Researcher: The target is a YheU family protein: MSGRFIEVPYRMLPADTLDALLEGFVTREGYDTTDEGEGMTAWVRELKRQLERGELLIAHDLQTESTEVMTLAQWRAFGRELADDEEEG

The starting nanobody, numbered sequentially along its chain, is: QVQLQESGGGLVQAGGSLRLSCAASERNLQRYIMGWFRQAPGREREFLAQILMALGYTYYAESVKDRTTISRDNAKNTVYLEMNNLNADDTGIYFCAAERLGTGDNDAVLVYWGQGTQVTVSS

Backbone model:
């Protein structure tokens, strides 16, 4: 039961797939992109730098077969919640 | 834990092709990146190709990208390496590797290696 999620190395994703995932993250997290479209491009560029620094990661849920962008903190919190269900309750 | 067995090595003529197989003892490889490496005598182990078993995405070393293909068969827990247009520099021991992907906790990175299979390219 453990291992429902895996970390997907971002460098293995096709470029257009990576861009789409990052744009979805920008929208999901409520970042301000109303600045005539340039806001989205600037945010995606910054998120790519965060991926390079390990502050952001790509996670794939083997159960739902969905792939999402997460911060490291989100990843750890989400993984801990699932592990607790398996062992502690 | 994961045992890997390479096969398909041997003597190959220059200009020819190789096709290697790596069978894994693990019943479900979706948590793994599987890869191929090689080592020529007196040189360090060189990365060739890898495949994300859950999603099928591949990544290749630039030096061999135009003549190398990695593929998978999840039902058989097997990964394949095909390389064309071989030359003497391709002679070496070819290794299969399995890297377990992280799961969001403090898991250590675990890499398992096969014993290797010798490929010798003759002119």
């Amino acid at each position: 039961m453990s291992g429902r999620f895996i970390e997907v190395p971002y460098r293995m994703l096709p470029a257009d797939t990576l861009d789409a995932l990052l744009e979805g993250f920008v929208t999901r997290e409520g970042y301000d992109t109303t600045d005539e479209g340039e806001g989205m491009t600037a945010w995606v560029r910054e998120l790519k730098r965060q991926l390079e620094r390990g502050e952001l990661l790509i996670a794939h849920d083997l159960q739902t077969e969905s792939t999402e962008v997460m911060t490291l903190a989100q990843w750890r919190a989400f993984g801990r919640e699932l592990a607790d269900d398996e062992e502690e309750g | 834990q994961v045992q890997l067995q390479e096969s398909g090595g041997g003597l190959v003529q220059a200009g020819g092709s190789l096709r290697l197989s790596c069978a894994a003892s693990e019943r479900n490889l979706q948590r793994y990146i599987m890869g191929w490496f090689r080592q020529a005598p007196g040189r360090e182990r060189e990365f060739l190709a890898q495949i994300l078993m859950a999603l099928g995405y591949t990544y290749y070393a630039e030096s061999v990208k135009d003549r190398t293909t990695i593929s998978r068969d999840n039902a058989k827990n097997t990964v394949y390496l095909e390389m064309n247009n071989l030359n003497a520099d391709d002679t070496g021991i070819y290794f299969c590797a399995a890297e377990r992907l992280g799961t969001g906790d403090n898991d250590a990175v675990l890499v398992y290696w096969g014993q290797g299979t010798q490929v010798t390219v003759s002119s």

Modeller: Every structure here, and every gain, loss or tie, is computed rather than measured.

Researcher: The first step is I51R, in the binder's CDR2. I51 only grazes the target's M12. Is the variant predicted to bind worse than the starting design?

Modeller: No, it is about equivalent, so I51 stays. Arginine also just brushes M12, and the binder's L52 loses contact with the target's V8. Position 51 probably contributes little directly.

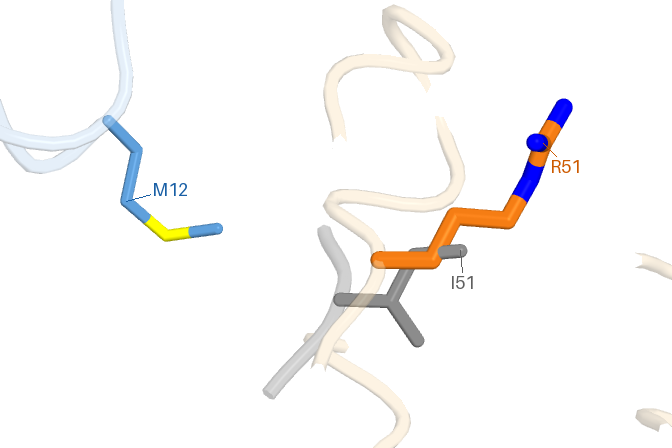
I51R beside the target's M12, with the old side chain gray, the new one orange and target residues blue. In every panel, a dashed line is a polar contact in that particular model; the text follows the consensus of the predictions, so the two can differ.

Researcher: Next is Y57V in CDR2. Y57 rests against L13 and P14 in a target loop. Does valine make the binder stick better?

Modeller: No, predicted binding is far worse, and no reliable bound arrangement emerges. A short, branched side chain probably cannot cover the hydrophobic surface that the tyrosine ring spans.

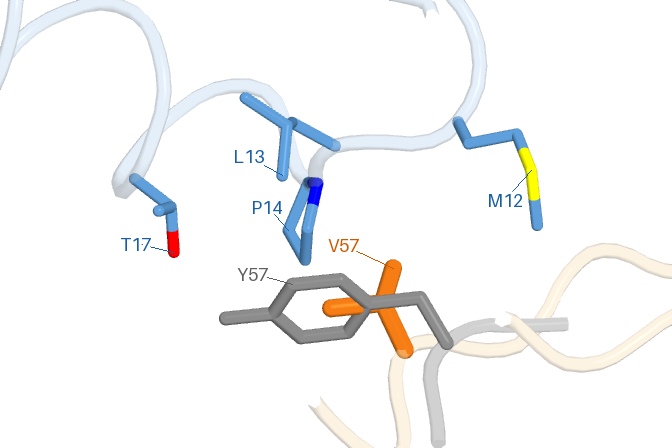
Y57V with the target's M12, L13, P14 and T17.

Researcher: L55, also in CDR2, lies against H60 on a target strand. Is L55I a gain or a loss?

Modeller: A predicted loss. Isoleucine still meets H60, so the contacts don't explain it. Branching closer to the backbone may suit this loop less well.

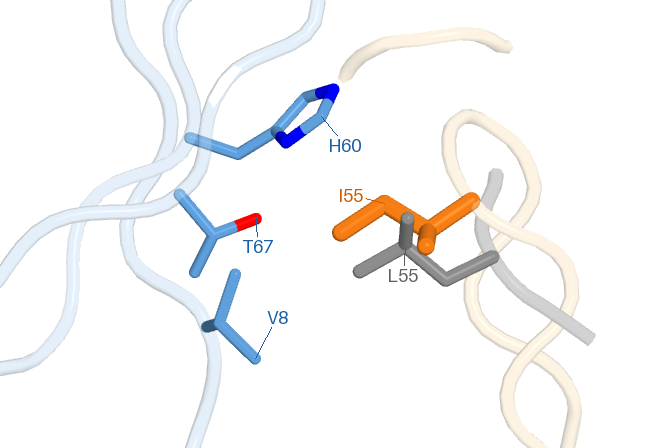
L55I with the target's V8, H60 and T67.

Researcher: This step pairs Q30R in CDR1 with N106D in CDR3. Q30 touches the target's L62, while N106 has no lasting contact. Is the variant better, worse or the same?

Modeller: Better in the predictions, and it becomes the working design with both edits. R30 keeps the packing against L62 and adds a hydrogen bond to its backbone, while D106 makes no stable contact. Arginine's long stem and hydrogen-donating tip plausibly suit that loop, but the pairing prevents crediting either edit alone.

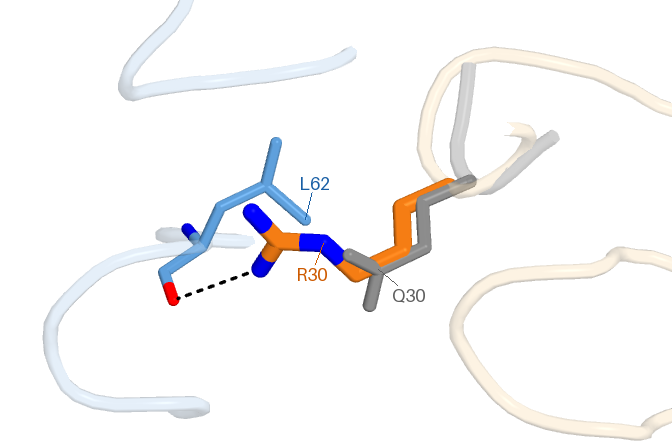
Q30R beside the target's L62.

Researcher: T58 in CDR2 makes only glancing contact with the target's M12. Should T58Y be avoided?

Modeller: Not necessarily; it is computed to be neutral, and T58 stays. Y58 finds no steady partner, so its ring seems to go unused. The binder's L55 picks up the target's V8, without evident benefit.

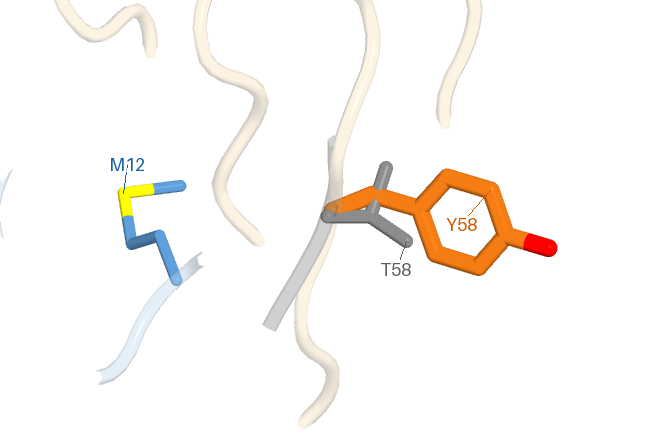
T58Y near the target's M12.

Researcher: L55I comes up again, now alongside R30 and D106, with L55 still against the target's H60. Does it bind worse than the working design?

Modeller: Yes, it is predicted to be worse, although the H60 contact again survives. The same result in two backgrounds suggests that leucine's shape matters, since the two residues match in size and are both hydrophobic.

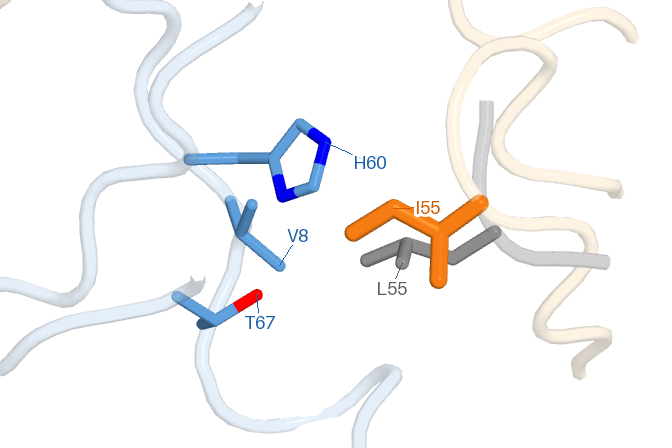
L55I in the working design, with the target's V8, H60 and T67.

Researcher: Y57I replaces the ring lying on the target's L13 and P14 with a branched hydrocarbon. Does that improve binding?

Modeller: No, modelled binding falls sharply. I57 reaches P14 but loses L13, and a contact between the binder's L55 and the target's V8 doesn't compensate. Hydrophobicity alone seems insufficient without the ring's breadth.

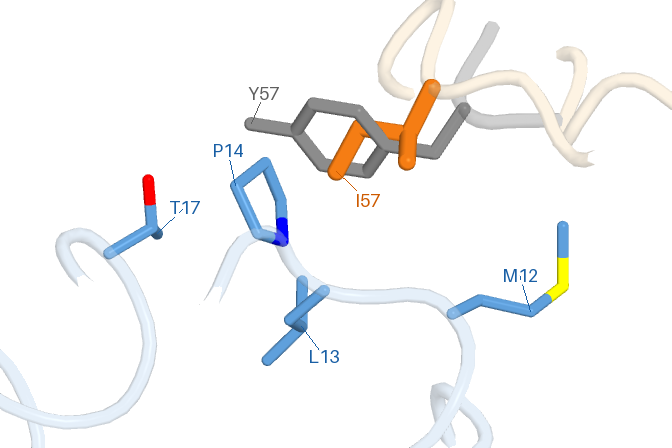
Y57I with the target's M12, L13, P14 and T17.

Researcher: Now Y57E comes with R100K. Y57 covers the target's L13 and P14, and R100 in CDR3 has no regular partner on the target. Gain or loss?

Modeller: A large predicted loss, with no trustworthy placement of the binder. Putting a charge against a hydrophobic patch is the likelier cause, given the other results at 57, though R100K cannot be separated from it.

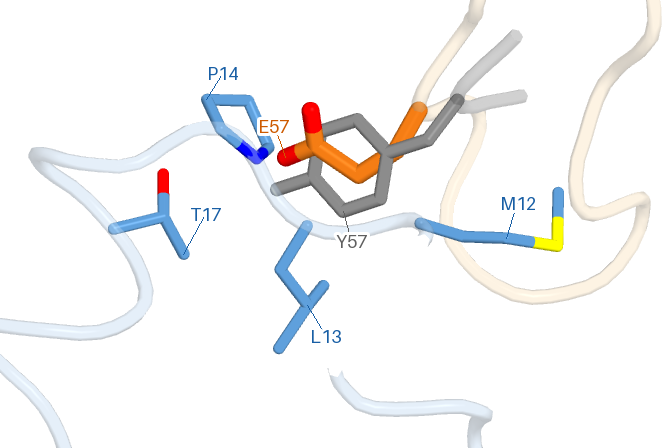
Y57E with the target's M12, L13, P14 and T17.

Researcher: Y57M offers a long, flexible side chain in place of the tyrosine on the target's L13 and P14. Better, worse or the same?

Modeller: Far worse by prediction, and the bound arrangement is again uncertain. Methionine has reach but lacks a rigid, flat face. Aromatic rings often stack well on proline, which may be what P14 requires.

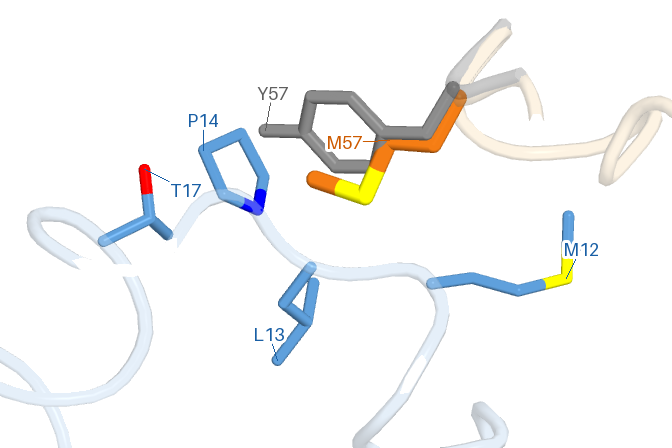
Y57M with the target's M12, L13, P14 and T17.

Researcher: R100S and D105N come together in CDR3. R100 makes no consistent contact, while D105 hydrogen-bonds to the target's S2 and touches its G79. Should the pair be avoided?

Modeller: Not necessarily; the predicted effect is neutral, and neither is carried forward. S100 has no steady contact either. N105 keeps G79 but loses the S2 bond, and the binder's L55 meets the target's V8. The S2 bond looks dispensable, unless the changes offset one another.

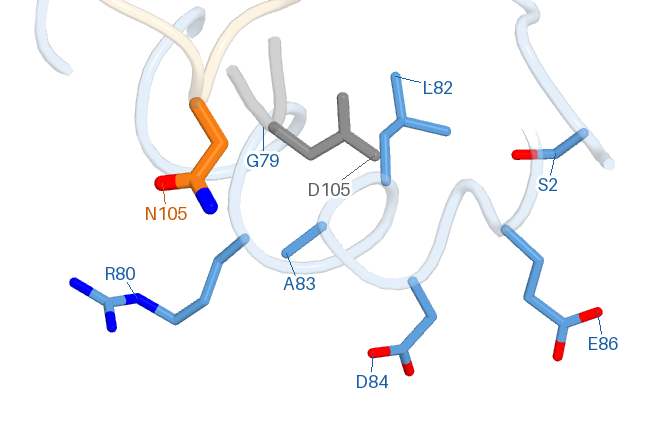
D105N with the target's S2, G79, R80, L82, A83, D84 and E86.

Researcher: G104 in CDR3 only skims W75 and G79 on a target helix. Is G104P worse than the working design?

Modeller: No, it is predicted to bind better, and it joins the working design. P104 nestles against the target's F5, W75 and F78. Proline probably supplies a compact nonpolar surface for this aromatic cluster, where glycine has no side chain to offer, and it may also stiffen the loop.

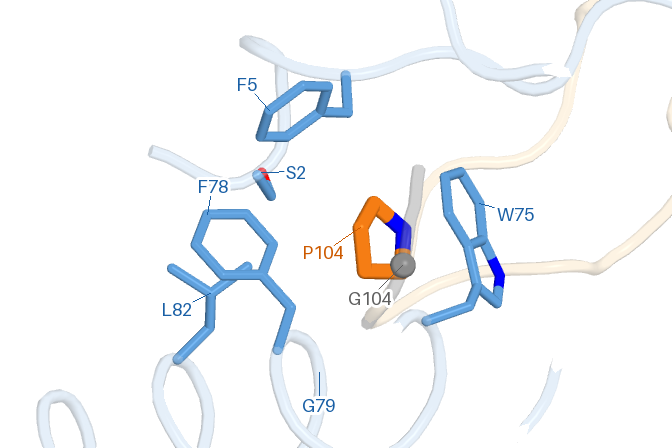
G104P with the target's S2, F5, W75, F78, G79 and L82.

Researcher: V109 in CDR3 has no sustained contact with the target. Does V109I strengthen binding?

Modeller: No, predicted binding stays roughly where it was, and valine remains. I109 doesn't engage the target either, so the extra carbon presumably has nothing there to pack against.

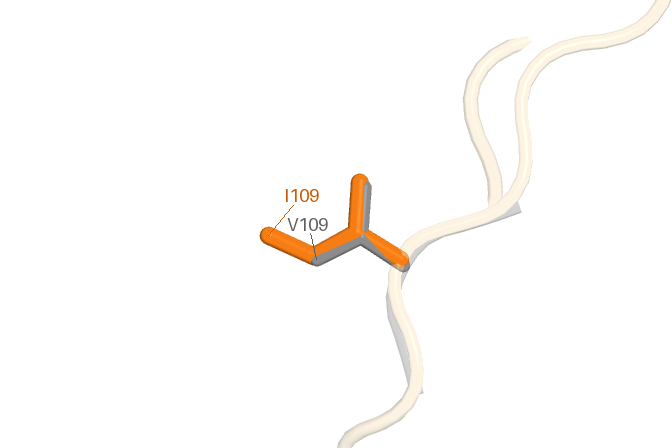
V109I, with no target residue close enough to be drawn.

Researcher: This step combines Q50R and L52F in CDR2. Both old residues touch the target's M12, and L52 also touches its V8. Is that a gain or a loss?

Modeller: A large loss in the model. R50 stays on M12, while F52 contacts I6 and V8 and leaves M12. The bulkier ring may fit poorly, or the new charge may be unwelcome beside methionine. Either edit or both could be responsible.

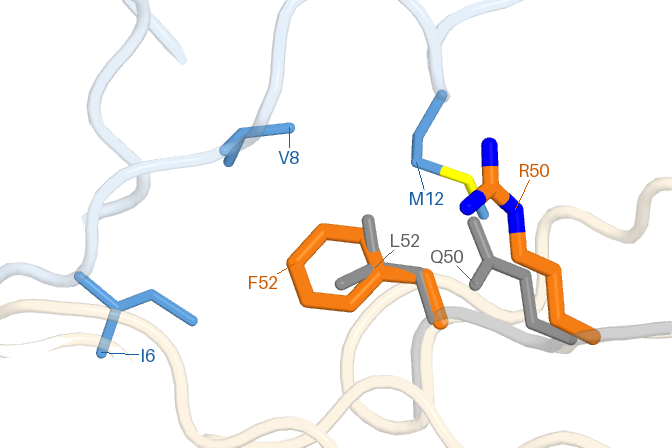
L52F and Q50R with the target's I6, V8 and M12.

Researcher: G102 in CDR3 forms a backbone-to-backbone hydrogen bond with E7 on a target strand. Is G102Y better, worse or the same?

Modeller: About the same computationally, so it isn't adopted. Y102 preserves the bond, and the binder's L55 again touches the target's V8. The ring adds no packing of its own, which suggests there is room for it but little for it to do.

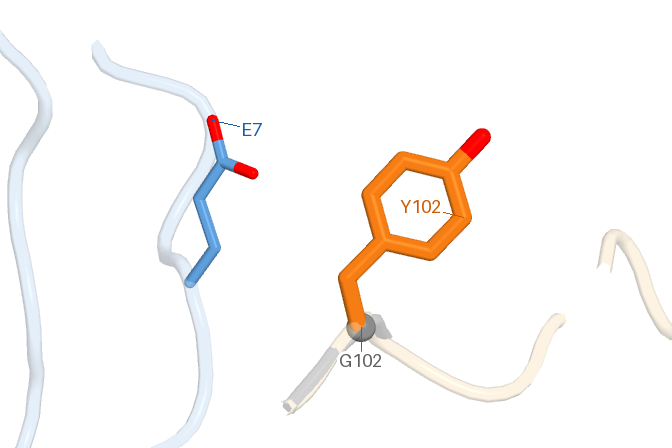
G102Y beside the target's E7.

Researcher: V111, also in CDR3, lacks any steady target contact. Should V111D be avoided?

Modeller: Not necessarily; it is neutral for predicted binding, and V111 stays. Aspartate finds no partner on the target either. Even a new charge seems tolerated this far from the interface.

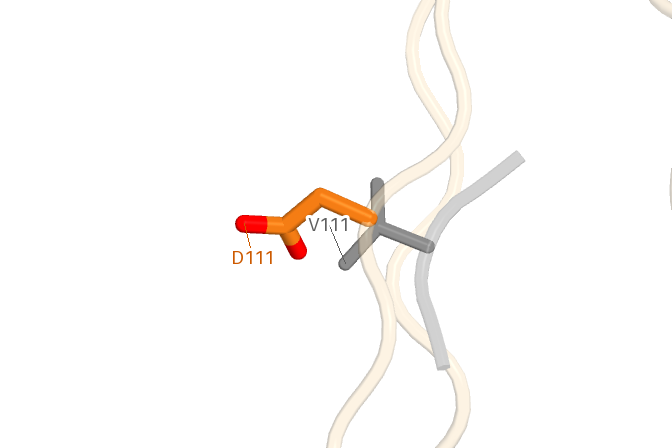
V111D, with no target residue near enough to be drawn.

Researcher: L52S comes with Y57N. L52 sits against the target's V8 and M12, and Y57 against its L13 and P14. Is this variant worse than the working design?

Modeller: Yes, far worse in the predictions, with no dependable picture of the complex. Two hydrophobic contacts give way to small polar side chains, probably leaving that stretch of the target poorly covered. The other results at 57 suggest that losing tyrosine could suffice, so the cost of L52S is unknown.

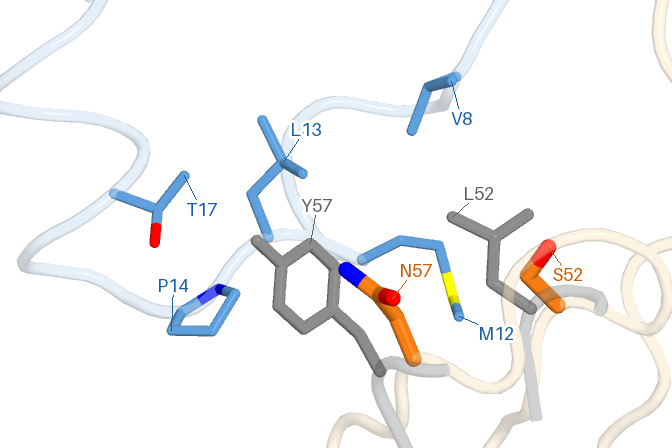
Y57N and L52S with the target's V8, M12, L13, P14 and T17.

Researcher: T103 in CDR3 lightly brushes the target's F5, I6 and W75. Does T103W make the binder hold on better?

Modeller: No, computed binding is worse. W103 packs against F5, W75 and L82, the binder's P104 gains E7, and its D105 forms a salt bridge with the target's R76. However, P104 loses F78 and D105 loses L82. Tryptophan seems to push its neighbours out of a better fit, so new contacts need not add up to a gain.

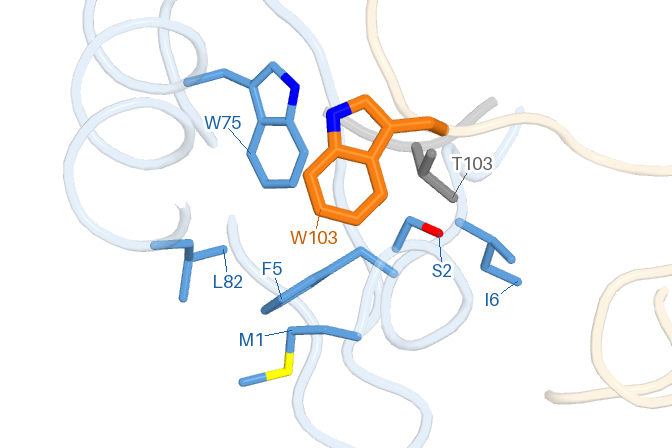
T103W with the target's M1, S2, F5, I6, W75 and L82.

Researcher: Next are R30V and Q50F together. R30 packs against the target's L62 and hydrogen-bonds to its backbone, while Q50 touches its M12. Gain or loss?

Modeller: A predicted loss. V30 still touches L62, but its side chain cannot make the hydrogen bond. F50 stays on M12, which the binder's Y59 now reaches too. The missing bond is a plausible cause, though phenylalanine at 50 could also be responsible.

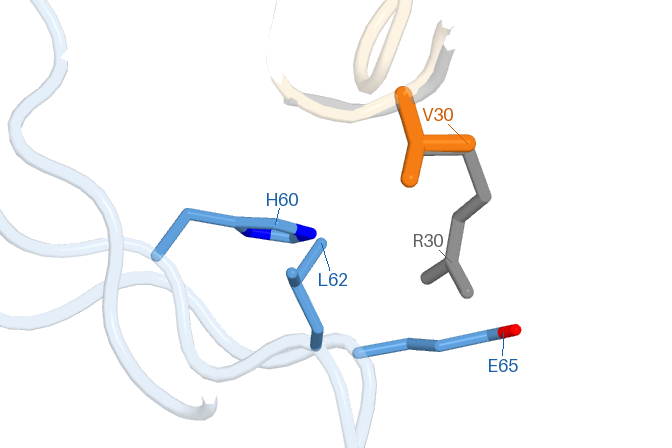
R30V with the target's H60, L62 and E65.

Researcher: G102P changes the glycine whose backbone bonds to that of the target's E7. Better, worse or the same?

Modeller: Better by prediction, and it enters the working design. P102 retains the bond and also packs against E7. Proline has no backbone NH to donate, so the bond presumably uses its carbonyl oxygen. Its ring may hold the loop in a suitable shape, which tyrosine would not do.

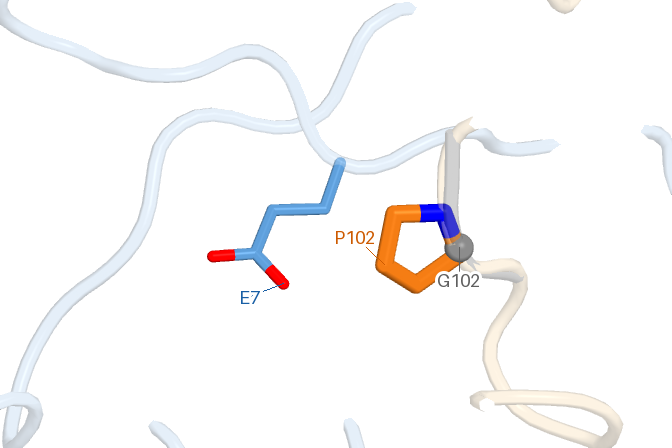
G102P beside the target's E7.

Researcher: Which design is best overall?

Modeller: The one carrying Q30R, G102P, G104P and N106D. It is predicted to bind far better than the starting nanobody, with moderate confidence in the modelled interface. Its sequence is: QVQLQESGGGLVQAGGSLRLSCAASERNLRRYIMGWFRQAPGREREFLAQILMALGYTYYAESVKDRTTISRDNAKNTVYLEMNNLNADDTGIYFCAAERLPTPDDDAVLVYWGQGTQVTVSS

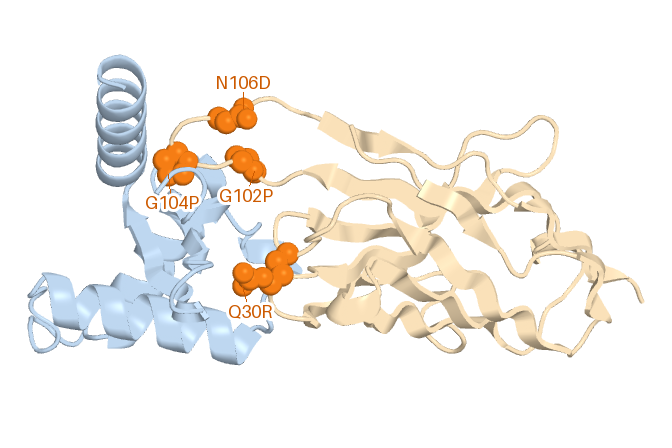
The whole final complex, with the target pale blue, the binder pale orange and the side chains that differ from the start as orange spheres.

Researcher: What does this target want from a binder?

Modeller: The predictions favor close-fitting nonpolar contacts along the target's N-terminal stretch. The binder's R31 and L101 meet I6, L101 and I33 meet P9, and I33, Q50 and L52 surround M12. The clearest preference is for tyrosine at 57, across the target's L13 and P14, although no other aromatic is tested there. Leucine is favored over isoleucine at 55, against V8 and H60.

In CDR3, they favor proline at 102, keeping the backbone bond to E7, and proline at 104, against the target's F5, W75, F78 and L82. Arginine at 30, bonded to the backbone of L62, also looks useful, though it only ever changes alongside another edit. The binder's D105 touches L82 but lies near the like-charged E86, a possible weak spot.

The edits tried at binder positions 51, 58, 109 and 111 make little computed difference. The predictions argue against aliphatic or polar replacements for Y57, against the bulk of tryptophan at 103, and, less certainly because those edits come in pairs, against disturbing Q50 and L52 around the target's M12.